The binder covers a helix and the neighboring loops on the surface of formaldehyde-activating enzyme from Actinomycetota. It is a 63-residue minibinder that meets this surface with its own helix, strands and loops. All structures and changes in binding here come from computation, not measurement.

Target sequence: MATQIGEGSAGSGAEAVRVTTVLGDREGPVGTAWATAIATPSMGHSPFVVVAKPNLPVVPVTLLVPAVGVSDQRHADLTMGAAQAGVAAAVLDLQMDDPDGDHCLIVSVWVDPDADSEEPVFDNTRDATIAALKQGAAGGPWHPNLTAVETPENPRFRRGR

Starting binder: KKKVTKGKNSLSLEIDGKIKTSIPYPDPDDPDDPDDPDGLYGKNKKVMDDIYDKLKDYIEENN

Each mutant is made from, and compared with, the best binder so far, called the incumbent.

## Mutant 1

What does Lys2Arg/Ile51Met do to the starting binder?

Prediction: Computed binding goes up, and this mutant becomes the incumbent. On the binder's helix, Ile51 touches only target Trp34, whereas the longer, flexible methionine also reaches target Arg26 and Val61. In the first strand, Arg2 keeps the hydrogen bond to the backbone of target Ala39 and adds packing there. Either substitution could be responsible.

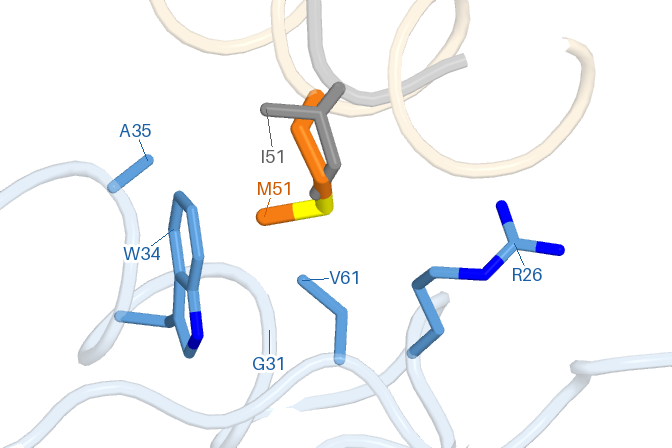
Ile51Met, with the old side chain gray, the new one orange, and target residues including Arg26, Trp34 and Val61 blue. The close-ups each come from a single predicted structure, whose polar contacts are dashed; the description keeps to bonds found in a majority of the models.

## Mutant 2

How does Val47Pro/Met48Phe fare?

Prediction: Computed binding goes down sharply, and no reliable complex emerges. In the incumbent, Val47 rests against target Arg26, Val61 and Gly101, and Met48 against target Pro57. Proline probably disrupts the binder's helix, although the rigid phenylalanine may also fit poorly.

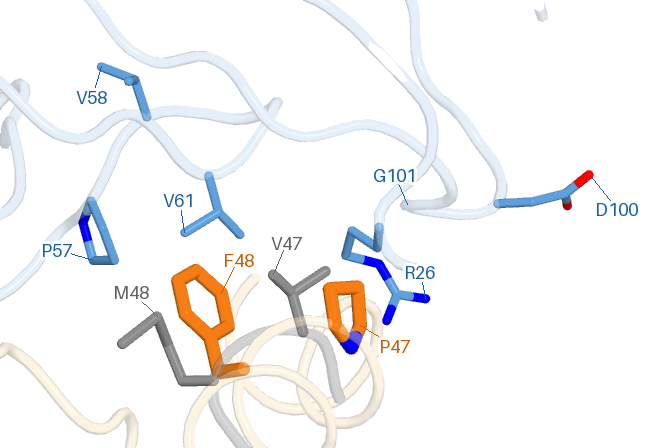
Val47Pro/Met48Phe beside target Arg26, Pro57, Val61 and Gly101.

## Mutant 3

What follows from the loop substitutions Tyr25Thr/Asp27Ala?

Prediction: The pair is expected to hurt. Both positions only graze target Asn55, before and after. Elsewhere, binder Met48 gains contact with target Val49, while binder Lys54 stops packing against target Arg26. These shifts do not clearly explain the decline.

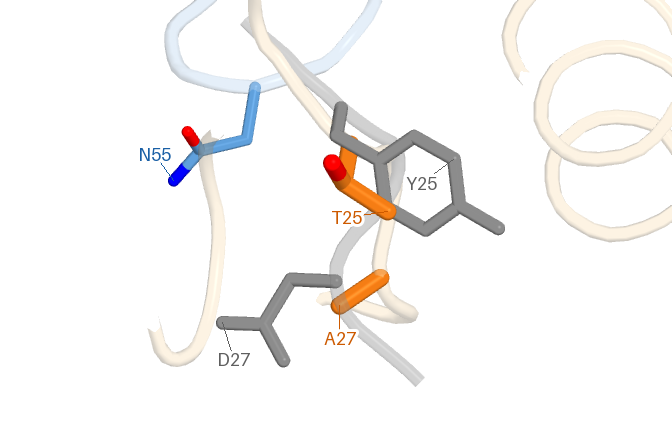
Tyr25Thr/Asp27Ala near target Asn55.

## Mutant 4

Does Asp27Asn/Met51Glu help or hurt?

Prediction: It is computed to be very unfavorable, leaving the binder's placement uncertain. Glutamate puts a charge where Met51 lies against target Trp34 and Val61, a likely cost even with target Arg26 nearby. The loop substitution is more peripheral, but its share is unknown.

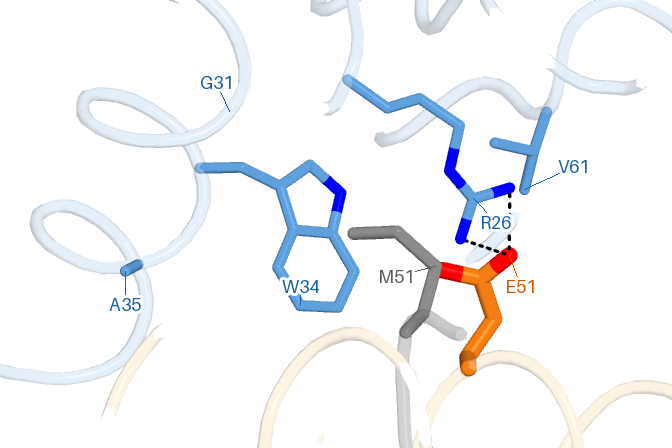
Met51Glu among target Arg26, Trp34 and Val61.

## Mutant 5

What is the effect of Pro26Ala/Pro31Gly/Lys46Gly?

Prediction: These substitutions are predicted to weaken binding greatly, with no dependable bound structure. Binder Pro26 normally contacts target Pro57, while binder Pro31 has no steady partner. Removing Lys46 takes a positive charge away from target Arg26, but losing two loop prolines and putting glycine in the helix may make the binder too flexible.

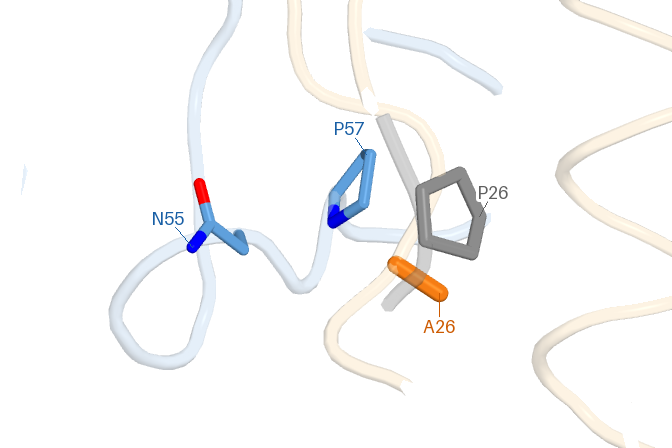
Pro26Ala next to target Asn55 and Pro57.

## Mutant 6

How does Asn9Ile/Met51Leu/Leu55Asn compare with the incumbent?

Prediction: Computed binding falls steeply, and the binder cannot be placed with confidence. The incumbent's Asn9 touches target Asn55, and its Leu55 covers target Ile38 and Ala39. A polar asparagine plausibly suits that nonpolar patch badly, and leucine at binder position 51 may lack methionine's reach.

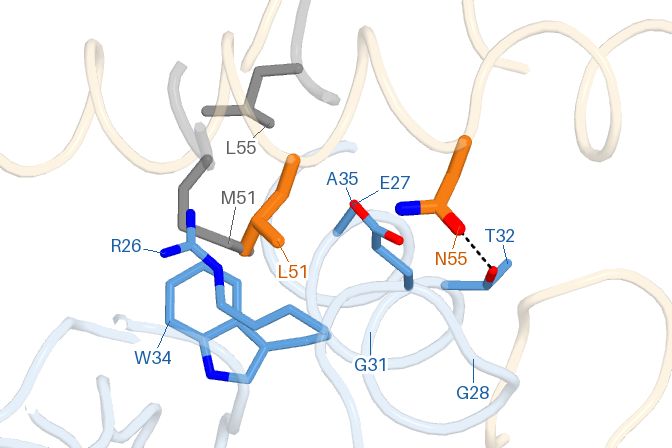
Met51Leu/Leu55Asn facing target Arg26, Trp34 and Ala35.

## Mutant 7

What happens with Arg2Met/Lys43Phe/Leu55Phe?

Prediction: The combination is expected to hurt badly and yields no trustworthy complex. Binder Arg2 and Lys43 hydrogen-bond to the target backbone at Ala39 and Pro99, respectively, which the replacement side chains cannot do. Phenylalanine at binder position 55 may also crowd the target's helix.

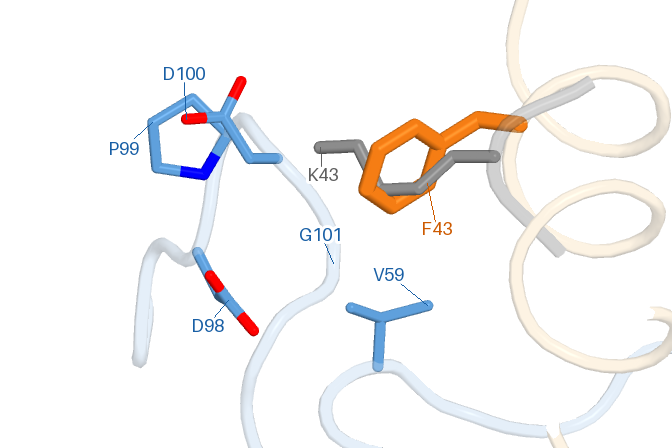
Lys43Phe near target Val59, Pro99 and Asp100.

## Mutant 8

Which way does Tyr25Gln/Asn44Met/Asp50Tyr move binding?

Prediction: Computed binding goes far down, with no settled binding mode. The binder's helix gives up Asn44, which hydrogen-bonds to the backbone of target Pro57, and Asp50, which forms a salt bridge with target Arg26. These losses seem likelier causes than replacing the peripheral Tyr25.

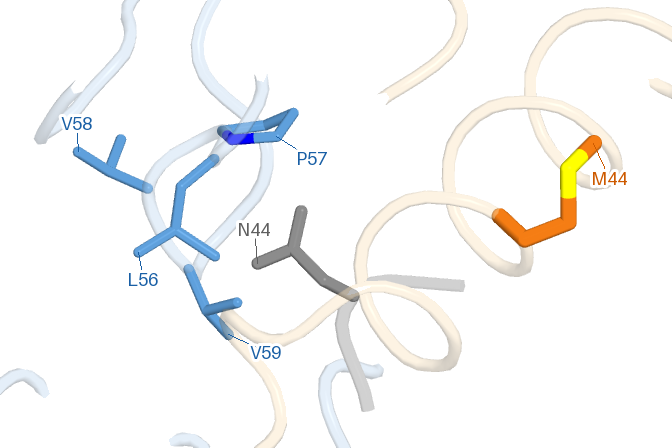
Asn44Met, laid onto the incumbent's pose, by target Leu56, Pro57 and Val59.

## Mutant 9

What comes of Arg2Lys/Tyr58Asp?

Prediction: The pair is computed to be strongly unfavorable, and the bound arrangement is uncertain. Binder Tyr58 lies across target Thr36, Ala39 and Thr40, a surface that a small, charged aspartate could hardly cover. Since Lys2 merely restores the starting residue, suspicion falls mainly on losing the ring.

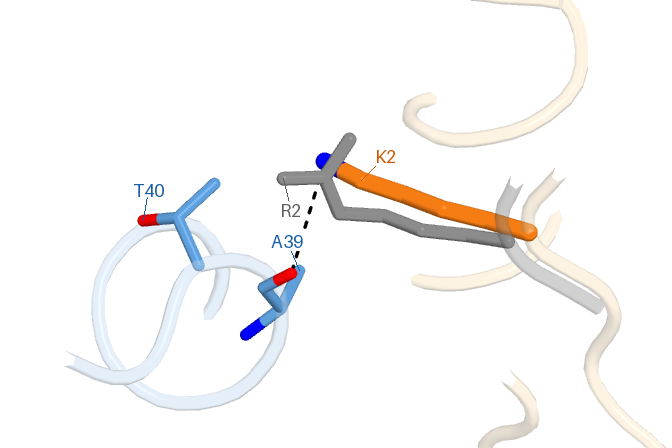
Arg2Lys beside target Ala39 and Thr40.

## Mutant 10

How does the binder respond to Asn44Ser/Leu55Ile?

Prediction: This pair is predicted to strengthen binding and is carried forward. Ser44 keeps the hydrogen bond to the backbone of target Pro57, though it loses the packing. Ile55 stays on target Ile38 and trades Ala39 for Ala35, while binder Leu13 gains target Ala39 and Pro41. Isoleucine's branching may seat the two helices better, but neither substitution is tested alone.

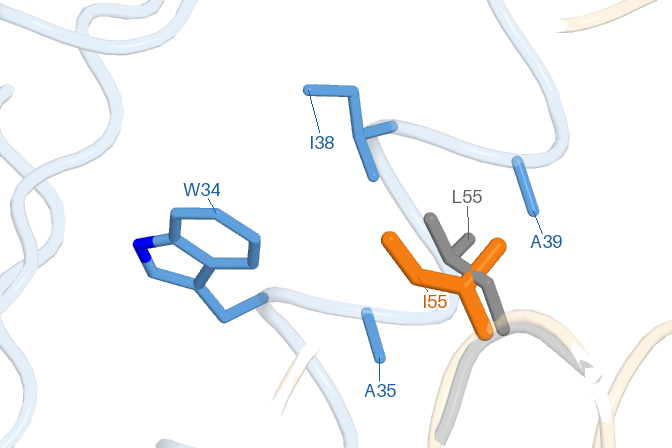
Leu55Ile against target Ala35, Ile38 and Ala39, with the old binder laid onto the new pose.

## Mutant 11

What does Thr21Leu/Pro31Asp/Val47Ile do?

Prediction: The set is computed to be favorable, giving a new incumbent. In the third strand, Thr21 only brushes target Pro41, whereas leucine settles against target Ile38 and Pro47, plausibly burying more nonpolar surface. Binder Ile47 retains target Arg26 and Val61 but loses Gly101, and binder Asp31 has no steady partner. Binder Tyr41 gains a hydrogen bond to the backbone of target Pro54 as binder Ser44 loses its own to target Pro57.

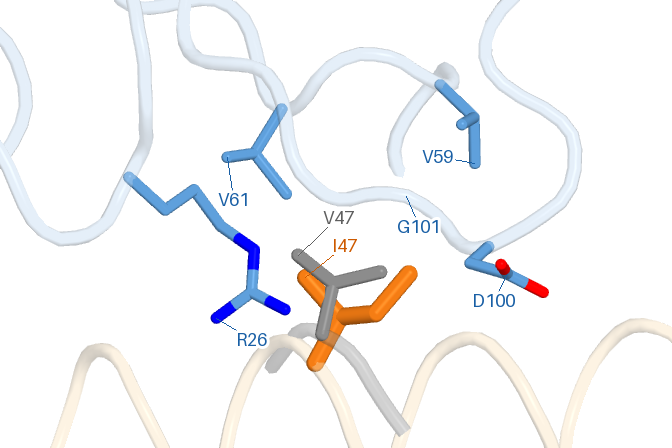
Val47Ile among target Arg26, Val61 and Gly101.

## Mutant 12

Is Met48Leu/Ile55Gln favorable or unfavorable?

Prediction: Computed binding drops heavily, and no convincing complex forms. Binder Met48 spans target Trp34 and Pro57, which the shorter leucine may not manage. Glutamine brings a polar group to target Ala35 and Ile38, possibly repeating the difficulty of asparagine at this position.

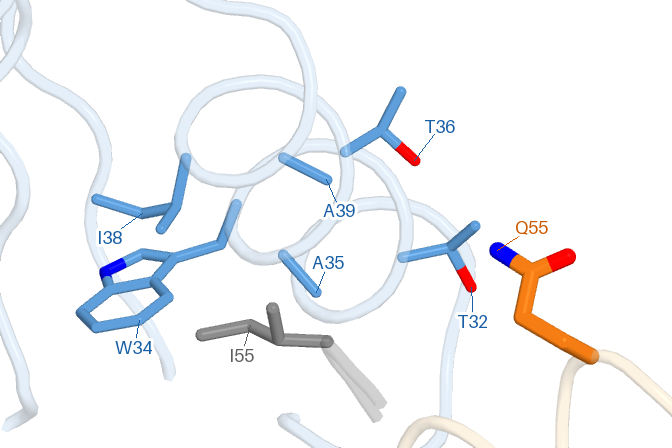
Ile55Gln, laid onto the incumbent's pose, facing target Ala35, Ile38 and Ala39.

## Mutant 13

How do the strand substitutions Leu11Ile/Pro24Val fare?

Prediction: They are expected to hurt severely. Binder Pro24 nestles against target Val49, Val51 and Asn55, whereas valine makes only a backbone hydrogen bond to that asparagine. Binder Arg2 also loses its hydrogen bond to target Ala39. Proline's compact ring probably fits better, although binder position 11, with no steady target contact, could affect the fold.

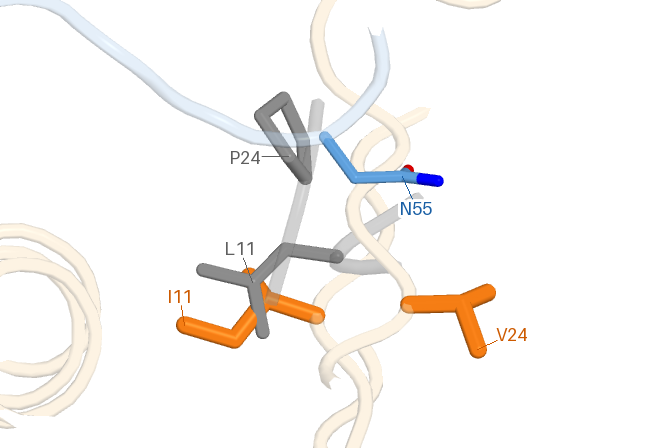
Leu11Ile/Pro24Val with target Asn55, the old binder laid onto the new pose.

## Mutant 14

What about Leu11Ile/Pro24Val/Ser44Asn?

Prediction: Computed binding again goes far down. Val24 now packs against target Asn55 but still misses both target valines. Ile11 has no lasting target contact, and Asn44 only skims the target loop. The two substitutions shared with the previous mutant are the likely cause.

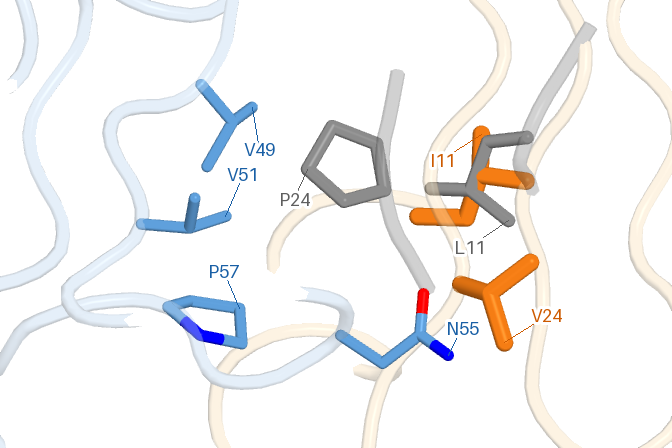
Leu11Ile/Pro24Val with target Val49, Val51, Asn55 and Pro57.

## Mutant 15

What results from Leu21Gln/Met51Ile?

Prediction: The pair is predicted to weaken binding greatly. Gln21 touches target Pro41 and hydrogen-bonds to the backbone of target Pro47, but leaves target Ile38. Ile51 keeps target Trp34 while losing Arg26 and Val61. The new hydrogen bond apparently cannot repay the packing lost at the two sites.

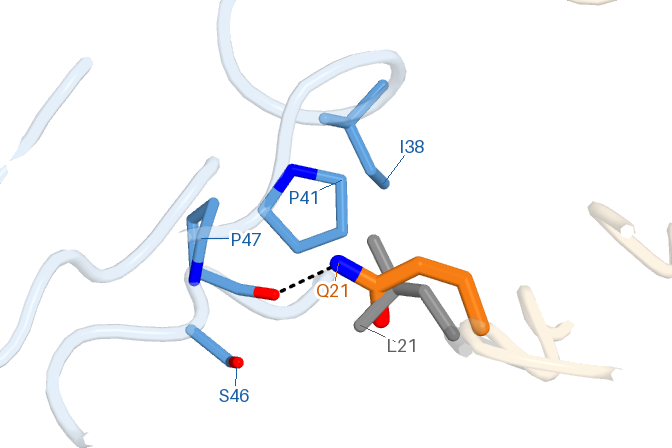
Leu21Gln beside target Ile38, Pro41 and Pro47.

## Mutant 16

Where does Ser10Thr/Ser44Asn stand against the incumbent?

Prediction: Computed binding is about unchanged, so the incumbent stays. Position 10, in the binder's second strand, has no steady target contact either way. Asn44 packs against target Leu56 and hydrogen-bonds to the backbone of target Pro57, both of which serine only grazes, yet these contacts bring no evident benefit.

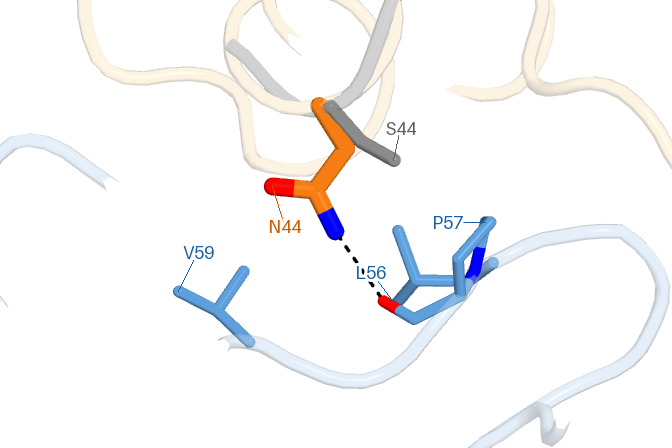
Ser44Asn near target Leu56, Pro57 and Val59.

## Mutant 17

What does Pro26Ile/Leu40Ile do to binding?

Prediction: It is computed to be highly unfavorable, with no reliable placement. The incumbent's Pro26 and Leu40 contact target Pro57 and Leu56, respectively. Both replacements are nonpolar, so altered shape or lost loop rigidity is the likelier explanation.

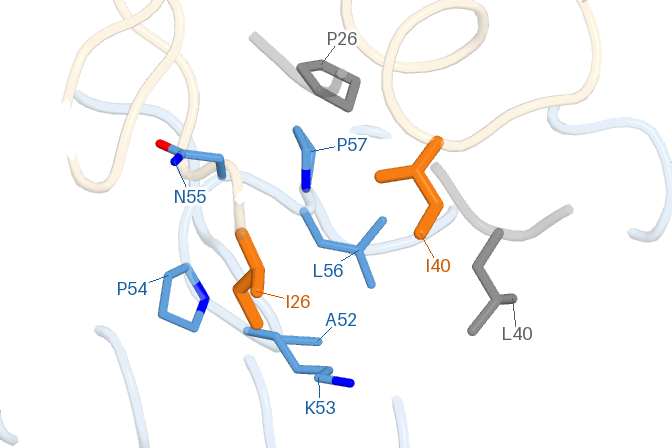
Pro26Ile/Leu40Ile, laid onto the incumbent's pose, near target Asn55, Leu56 and Pro57.

## The resulting binder

Mutant 11 is the best design, with a confidently modelled interface and predicted binding far above the start. It carries Lys2Arg/Thr21Leu/Pro31Asp/Asn44Ser/Val47Ile/Ile51Met/Leu55Ile.

Final binder: KRKVTKGKNSLSLEIDGKIKLSIPYPDPDDDDDPDDPDGLYGKSKKIMDDMYDKIKDYIEENN

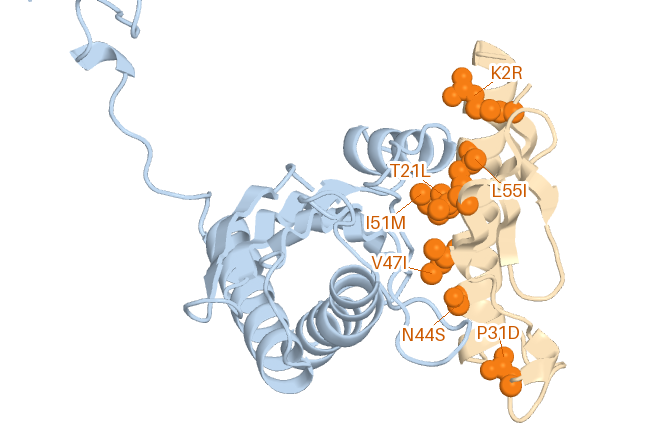
The final complex, with the target pale blue, the binder pale orange, and side chains that differ from the start as orange spheres.

The predictions favor a closely fitted nonpolar face with polar contacts at its edge, though every mutant combines substitutions, so individual roles are inferred. On the binder's helix, they favor Ile47 and a long Met51 over the patch formed by target Arg26, Trp34 and Val61, with Met48 reaching target Pro57. Further along, they favor an aliphatic Ile55 on target Ala35 and Ile38, and an aromatic Tyr58 over target Thr36, Ala39 and Thr40. In the binder's third strand and the following loop, they favor Leu21 against target Ile38 and Pro47, Pro24 against target Val49 and Val51, and Pro26 against target Pro57.

At the edge, the favored design keeps salt bridges from binder Asp50 to target Arg26 and from binder Lys54 to target Glu27, plus a hydrogen bond from binder Arg2 to the backbone of target Ala39. Binder position 44 accepts serine or asparagine. The predictions argue against polar or charged replacements at binder positions 21, 51, 55 and 58, proline or glycine within its helix, and removal of its interface prolines.